# Side-chain edits in a minibinder against a Nocardioides anti-sigma factor antagonist

A phenylalanine on a β-strand, flanked by other aromatic residues, marked the binding site on this target, an anti-sigma factor antagonist from Nocardioides. All structures and binding effects here were computed, and only experiments could confirm them.

Target sequence: MDGFRPDHGPLSAAVDLRAWSGADVVPSVDVHFFWLGSWTIVRVVGEMDIQARELIDRRLDGEVGHLVFELDGVTFMDACGLGVLLDRLRRAREADGVVYLVAPSAPVLRLLELTDSARLFPPIVAADRAVAFLQAADPWTVF

Starting binder sequence: QYFAKFEPLPGDGWARLSVYDEDGEVVETIPEKVRTAEDIEEAIASLRKIKEENEKRPDDAKSRSIVFALRYFIAFLELRLARL

Predicted starting complex, target first:
Amino acid sequence: MDGFRPDHGPLSAAVDLRAWSGADVVPSVDVHFFWLGSWTIVRVVGEMDIQARELIDRRLDGEVGHLVFELDGVTFMDACGLGVLLDRLRRAREADGVVYLVAPSAPVLRLLELTDSARLFPPIVAADRAVAFLQAADPWTVF
Amino acid sequence: QYFAKFEPLPGDGWARLSVYDEDGEVVETIPEKVRTAEDIEEAIASLRKIKEENEKRPDDAKSRSIVFALRYFIAFLELRLARL
């Protein structure tokens, strides 16, 4: 019974919540990052929620360039996920950058429509046209 | 969690994809020669094979990151080739 001591274990965990929470969090989302010159491409697969926000914020940190969010694999999105998109849009605009949304899934589109947020972004880009937005730049001259 | 960075090296006629772990250490490097149209065609063929091999490991986070990054790497080489 040493592994379970109700008053001792919970109080110890509560004191160290920050470290314990970080260790116990199991991501319900797969986030991919690809850096290309001043562009960062972020693909989100799964649930775009507080866990996704933490992963994206940690990796992007103070970056303020141009962003592309590939959202075709998003199965669920809540206010925290929308907050990521809006925060990154704000930061990009402050640096004369842009944020494009590529192929947002039905859950993403529903939340954007419900919150009237889609109009804050450039026109939504189809998946087969994501690379075409970068087509105007020769890869060798953009890098 | 892994992330990737594309590094064009135009003065050397090379391009490189580097894959990093969450600590920022390089765990994979995929260099390609890209000076001529023939180089680019060979690079595209090589990268498609690497992408296919990594697609066989969908449970591996590094492999998933490589597949994602190679989609863009191949697409940019195809754009370059079309402009020649």

The binder's first strand paired with the target's backbone at Phe33 and Trp35, while its second helix lay across that phenylalanine, Phe34. Each mutant was made from and compared with the reference, the best design so far.

1. V34H and F68Y together caused a large decrease in predicted affinity. Binder position 34, in a loop, made no steady contact with either side chain. In the second helix, Phe68 had touched target His32, Phe33, Phe34, Ile41 and Arg43, whereas Tyr68 kept only Arg43. The added hydroxyl may have suited this partly nonpolar patch poorly, though the edits were not separated. Neither was kept.

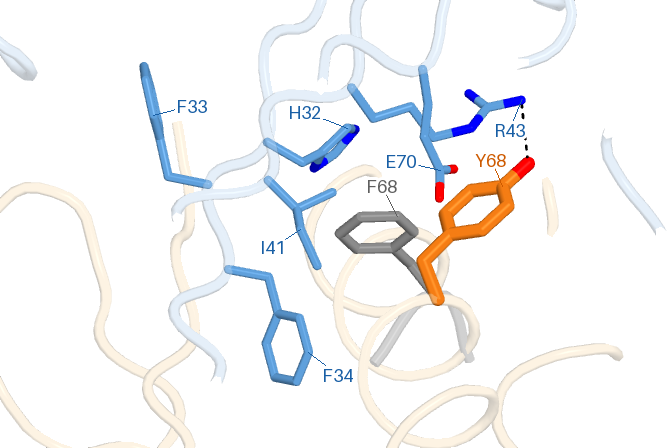
F68Y near target His32, Phe34, Ile41 and Arg43, with the old side chain gray, the new one orange and target residues blue. Dashes in these pictures mark polar contacts in a single prediction; the text goes by what most predictions agree on, which may be fewer bonds.

2. With A4S and A75G, predicted affinity increased. Ser4 preserved the first strand's pairing and added a hydrogen bond to the backbone of target Phe33. In the second helix, Gly75 largely gave up alanine's contact with target Val131, while binder Tyr72 reached target Leu134 and binder Phe76 reached target Phe34 and Gln135. Either the bond or the resettled helix could have helped. Both edits entered the reference.

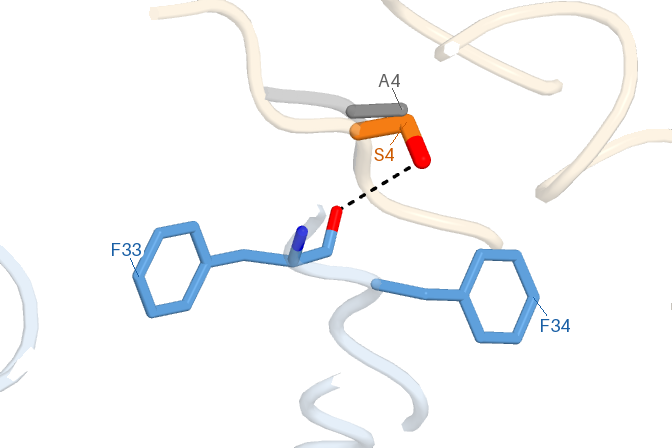
A4S beside target Phe33 and Phe34.

3. A69P, in the second helix, decreased predicted affinity and was dropped. Proline touched target Phe34 as alanine had, but binder Phe68 lost target Phe33, binder Phe76 lost Phe34, and Ser4's new bond disappeared. Proline lacks a backbone amide hydrogen and may have shifted the helix in a way these neighbors tolerated poorly.

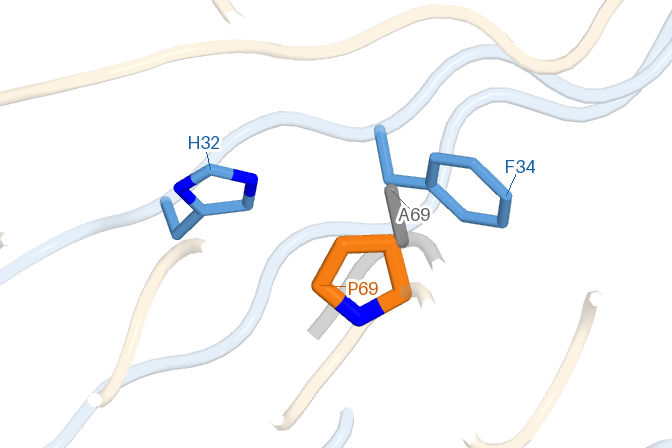
A69P beside target His32 and Phe34.

4. After R80E, late in the second helix, predicted affinity decreased sharply. Arg80 had only grazed target Gln135, Trp140 and Phe143. Glutamate settled against Phe143, while binder Pro8 lost that ring and binder Phe76 lost target Phe34. A negative charge near the target's C-terminal carboxylate may have been unfavorable. Arginine stayed.

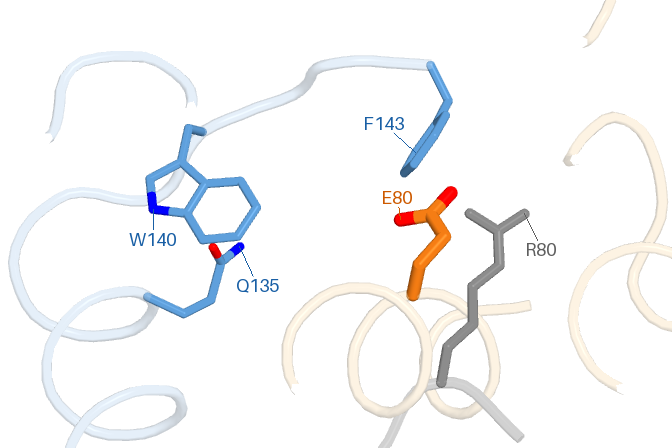
R80E near target Gln135, Trp140 and Phe143.

5. Combining A69P with F76L decreased predicted affinity, and the pair was discarded. Pro69 again met target Phe34. Further along the helix, Phe76 had spanned target Phe34, Leu36, Val131, Leu134, Gln135 and Trp140, while the smaller leucine retained just Leu36 and Val131. Since A69P alone had also been unfavorable, leucine could not be singled out.

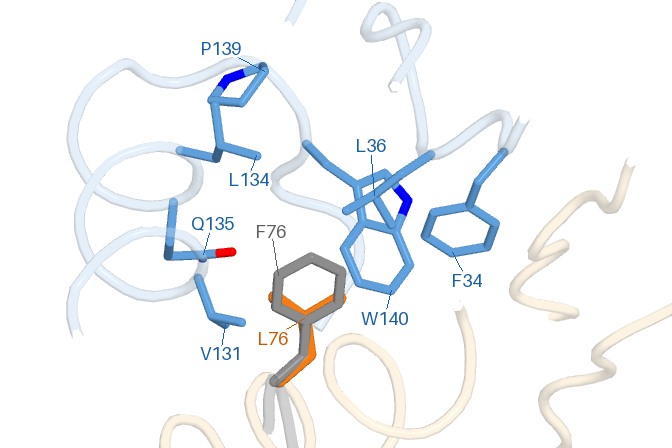
F76L among target Phe34, Leu36, Val131 and Trp140.

6. F68H produced a steep decrease in predicted affinity. Histidine kept target His32 and Arg43 and hydrogen-bonded to Glu70, but let go of Phe33, Phe34 and Ile41. As with tyrosine, a more polar ring seemed a poor substitute for hydrophobic contact. The reference was unchanged.

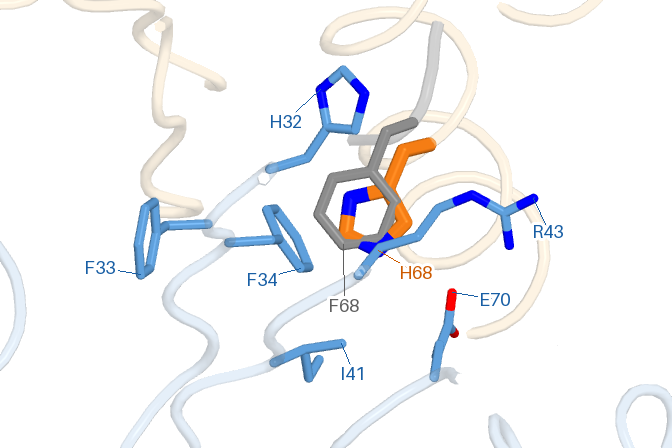
F68H near target His32, Phe34, Ile41 and Glu70.

7. Predicted affinity decreased with P8I and R80G, so neither was adopted. In the first strand, Ile8 added target Trp140 to proline's contact with Phe143. Gly80 only skimmed target Gln135, and binder Phe76 lost target Phe34. Glycine tends to loosen helices, which may have outweighed any benefit from isoleucine.

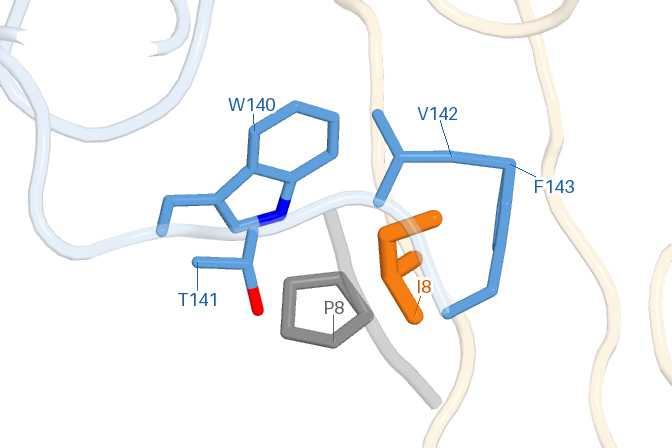
P8I beside target Trp140 and Phe143.

8. F6W and L17H, in the first and second strands, greatly decreased predicted affinity. Phe6 had nestled among target Phe34, Leu36 and Trp140 and paired with Trp35, but Trp6 touched only Phe143. His17 lost leucine's contact with target Phe34, and the binder shifted. Extra bulk, added polarity or both probably disrupted the hydrophobic cluster. Both edits were rejected.

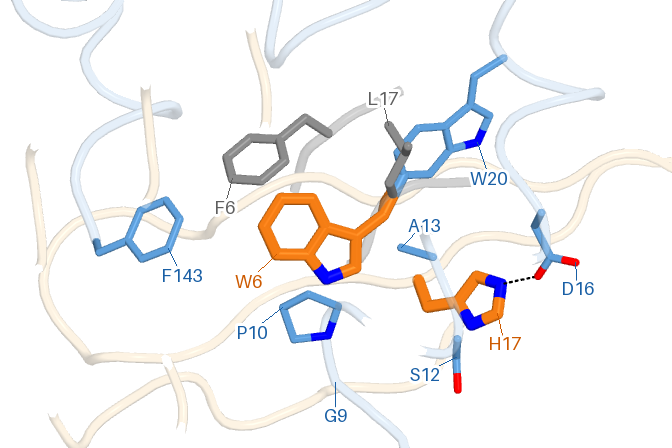
F6W and L17H, with the old binder laid onto the new pose, near target Pro10, Trp20 and Phe143.

9. D12S left predicted affinity essentially unchanged. Neither aspartate nor serine at this loop position contacted the target steadily, so the lost charge apparently mattered little. The reference kept Asp12.

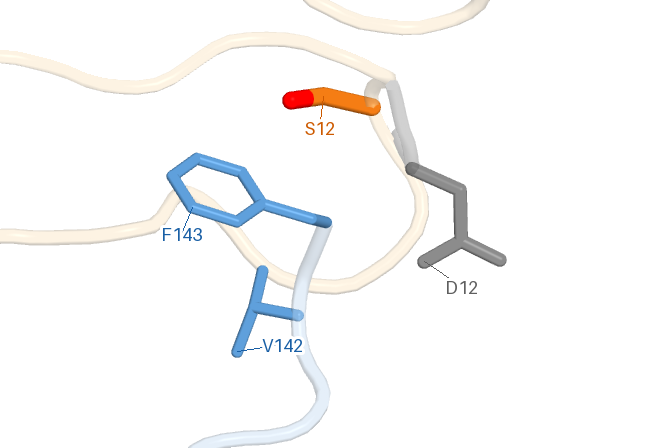
D12S near target Val142 and Phe143.

10. A large decrease in predicted affinity followed Y2N, near the binder's N-terminus. Tyrosine had merely brushed target Phe33, and asparagine brushed His32 and Phe33. Ser4's extra bond and binder Phe76's contact with target Phe34 vanished, but milder setbacks shared those losses, so the contacts did not explain the size of this one. Tyr2 was retained.

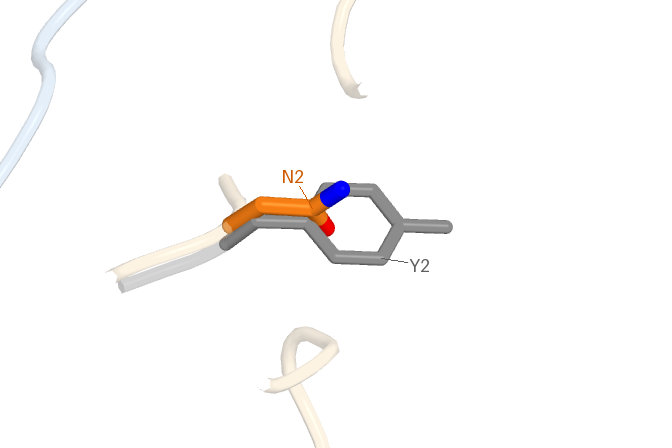
Y2N, with no target residue close enough to be drawn.

11. Y72M and R83S, both in the second helix, decreased predicted affinity substantially and were set aside. Met72 kept target Phe34 and Ile41 but lost tyrosine's contacts with Val131 and Leu134 and its hydrogen bond to Glu70. Position 83 only grazed target Gln135 before and after, making the missing ring and hydroxyl the likelier cause.

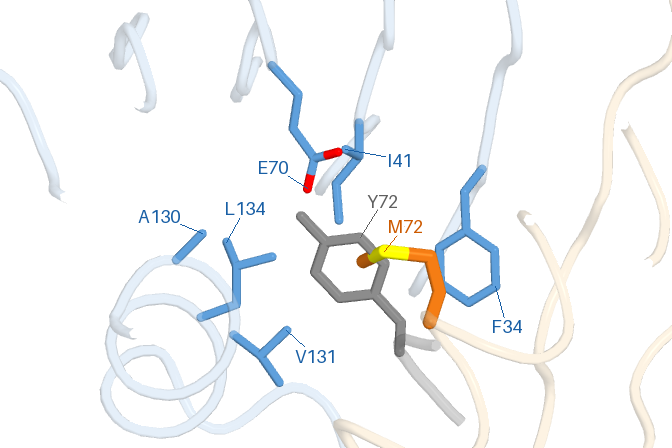
Y72M among target Phe34, Ile41, Glu70, Val131 and Leu134.

12. P8I, F68M and A69P together increased predicted affinity, and all were carried forward. Ile8 touched target Phe143 and Pro69 touched target Phe34, like their predecessors. Met68 lost target Phe33 but held His32, Phe34, Ile41 and Arg43. Ser4's extra bond and binder Phe76's contact with Phe34 were lost. Flexible, nonpolar methionine may have accommodated proline better than phenylalanine had, though no edit could be credited individually.

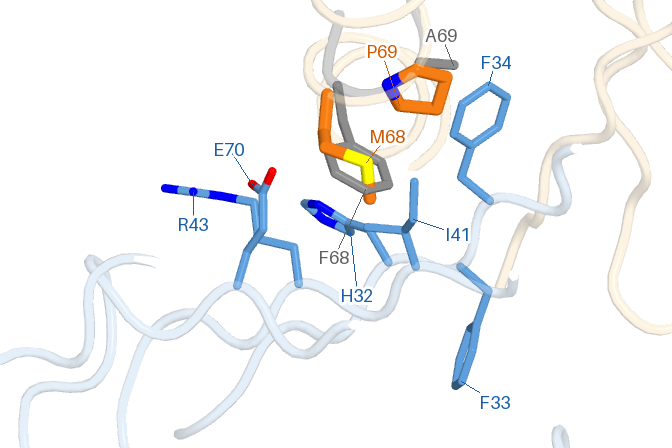
F68M and A69P near target His32, Phe34, Ile41 and Arg43.

13. With P69I, predicted affinity decreased steeply. Isoleucine still met target Phe34, but the binder moved, breaking the salt bridge from its Arg64 to target Asp30 and pulling its Met68 off target His32. A β-branched side chain was probably too bulky where alanine and proline had fitted. Pro69 remained.

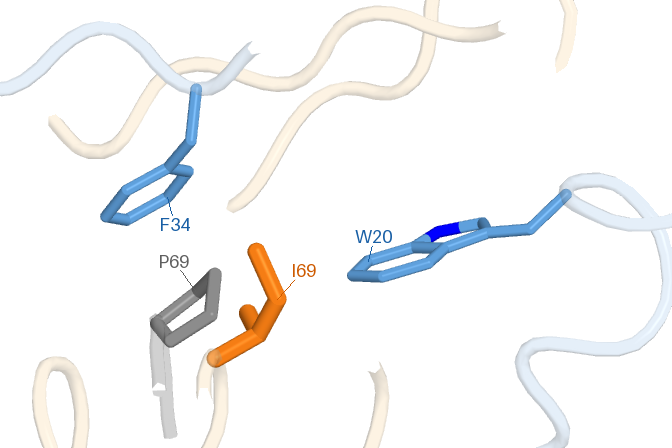
P69I, with the old binder laid onto the new pose, near target Trp20 and Phe34.

14. F76L, now on its own, increased predicted affinity and joined the reference. Leucine kept target Leu36 and Val131 and exchanged Phe143 for Gln135, to which binder Arg83 now hydrogen-bonded. Unlike in mutant 5, Phe76 had already lost target Phe34 and Trp140, so a smaller side chain had less to sacrifice and may have let the helix sit closer.

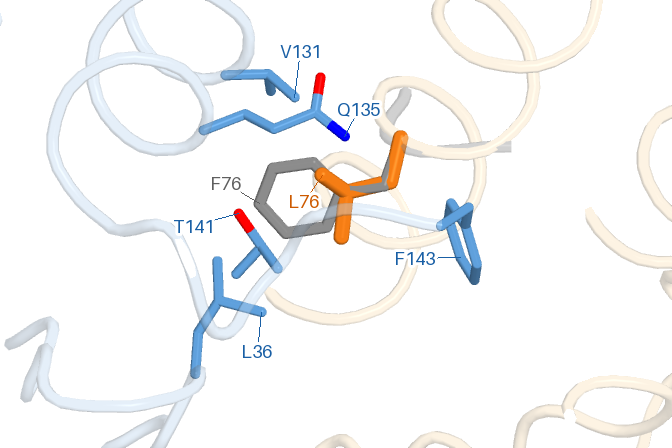
F76L among target Leu36, Val131, Gln135 and Phe143.

15. S4R brought a large decrease in predicted affinity and was not kept. Serine had paired with target Phe33 and Trp35 and touched Phe34, whereas arginine scarcely reached Phe33. The binder shifted, and its Leu17 lost target Phe34. The strand pairing apparently left room for alanine or serine but not for a long, charged side chain.

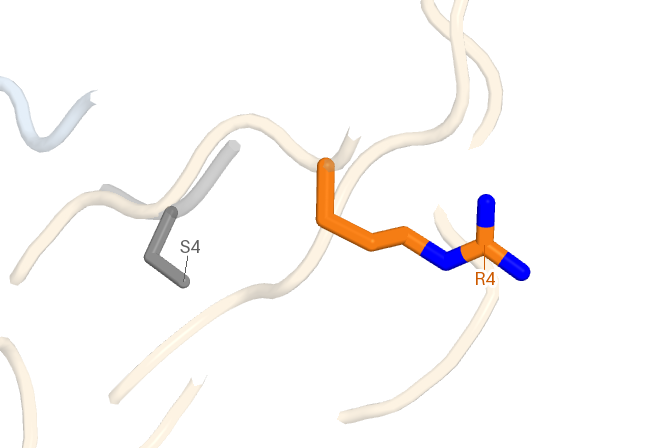
S4R, with the old binder laid onto the new pose and no target residue close enough to be drawn.

16. Y72R decreased predicted affinity sharply. Tyrosine had lain among target Phe34, Ile41, Ala130, Val131 and Leu134 while hydrogen-bonding to Glu70. With arginine, the binder could not be placed reliably, so its contacts were unknown. Burying a charge in this mostly nonpolar pocket was plausibly costly, even beside a glutamate. Tyr72 stayed.

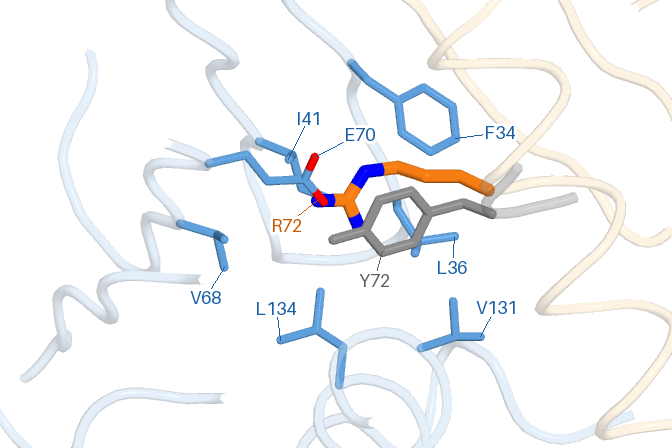
Y72R, laid onto the earlier design's pose, among target Phe34, Ile41, Glu70 and Leu134.

The best design was mutant 14, carrying A4S, P8I, F68M, A69P, A75G and F76L. Its predicted affinity was far above that of the starting binder, and its interface was modelled with confidence.

Final binder sequence: QYFSKFEILPGDGWARLSVYDEDGEVVETIPEKVRTAEDIEEAIASLRKIKEENEKRPDDAKSRSIVMPLRYFIGLLELRLARL

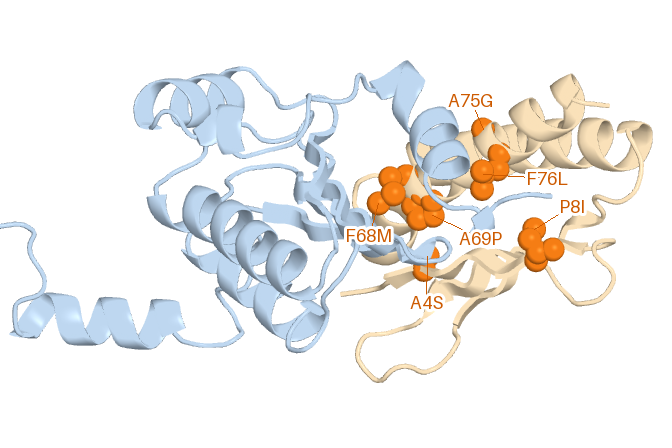
The final complex, with the target pale blue, the binder pale orange and side chains that differ from the start as orange spheres.

Against this target, the predictions favored a binder strand paired with target Phe33 and Trp35, with a small residue at binder position 4. Around target Phe34, they favored hydrophobic cover from Phe6, Leu17 and a nonpolar residue at 68, plus a compact one at 69. Tyr72 combined a ring for the nonpolar pocket with a hydroxyl for target Glu70. Leu76 suited target Leu36 and Val131 once Ile8, Met68 and Pro69 were present, while Pro69 was favored only alongside Ile8 and Met68.

The predictions disfavored polar rings at 68, bulk at 4 or 69, the Trp6–His17 pair, and replacements of Tyr72. They also favored keeping Tyr2 and Arg80, despite their light contact with the target.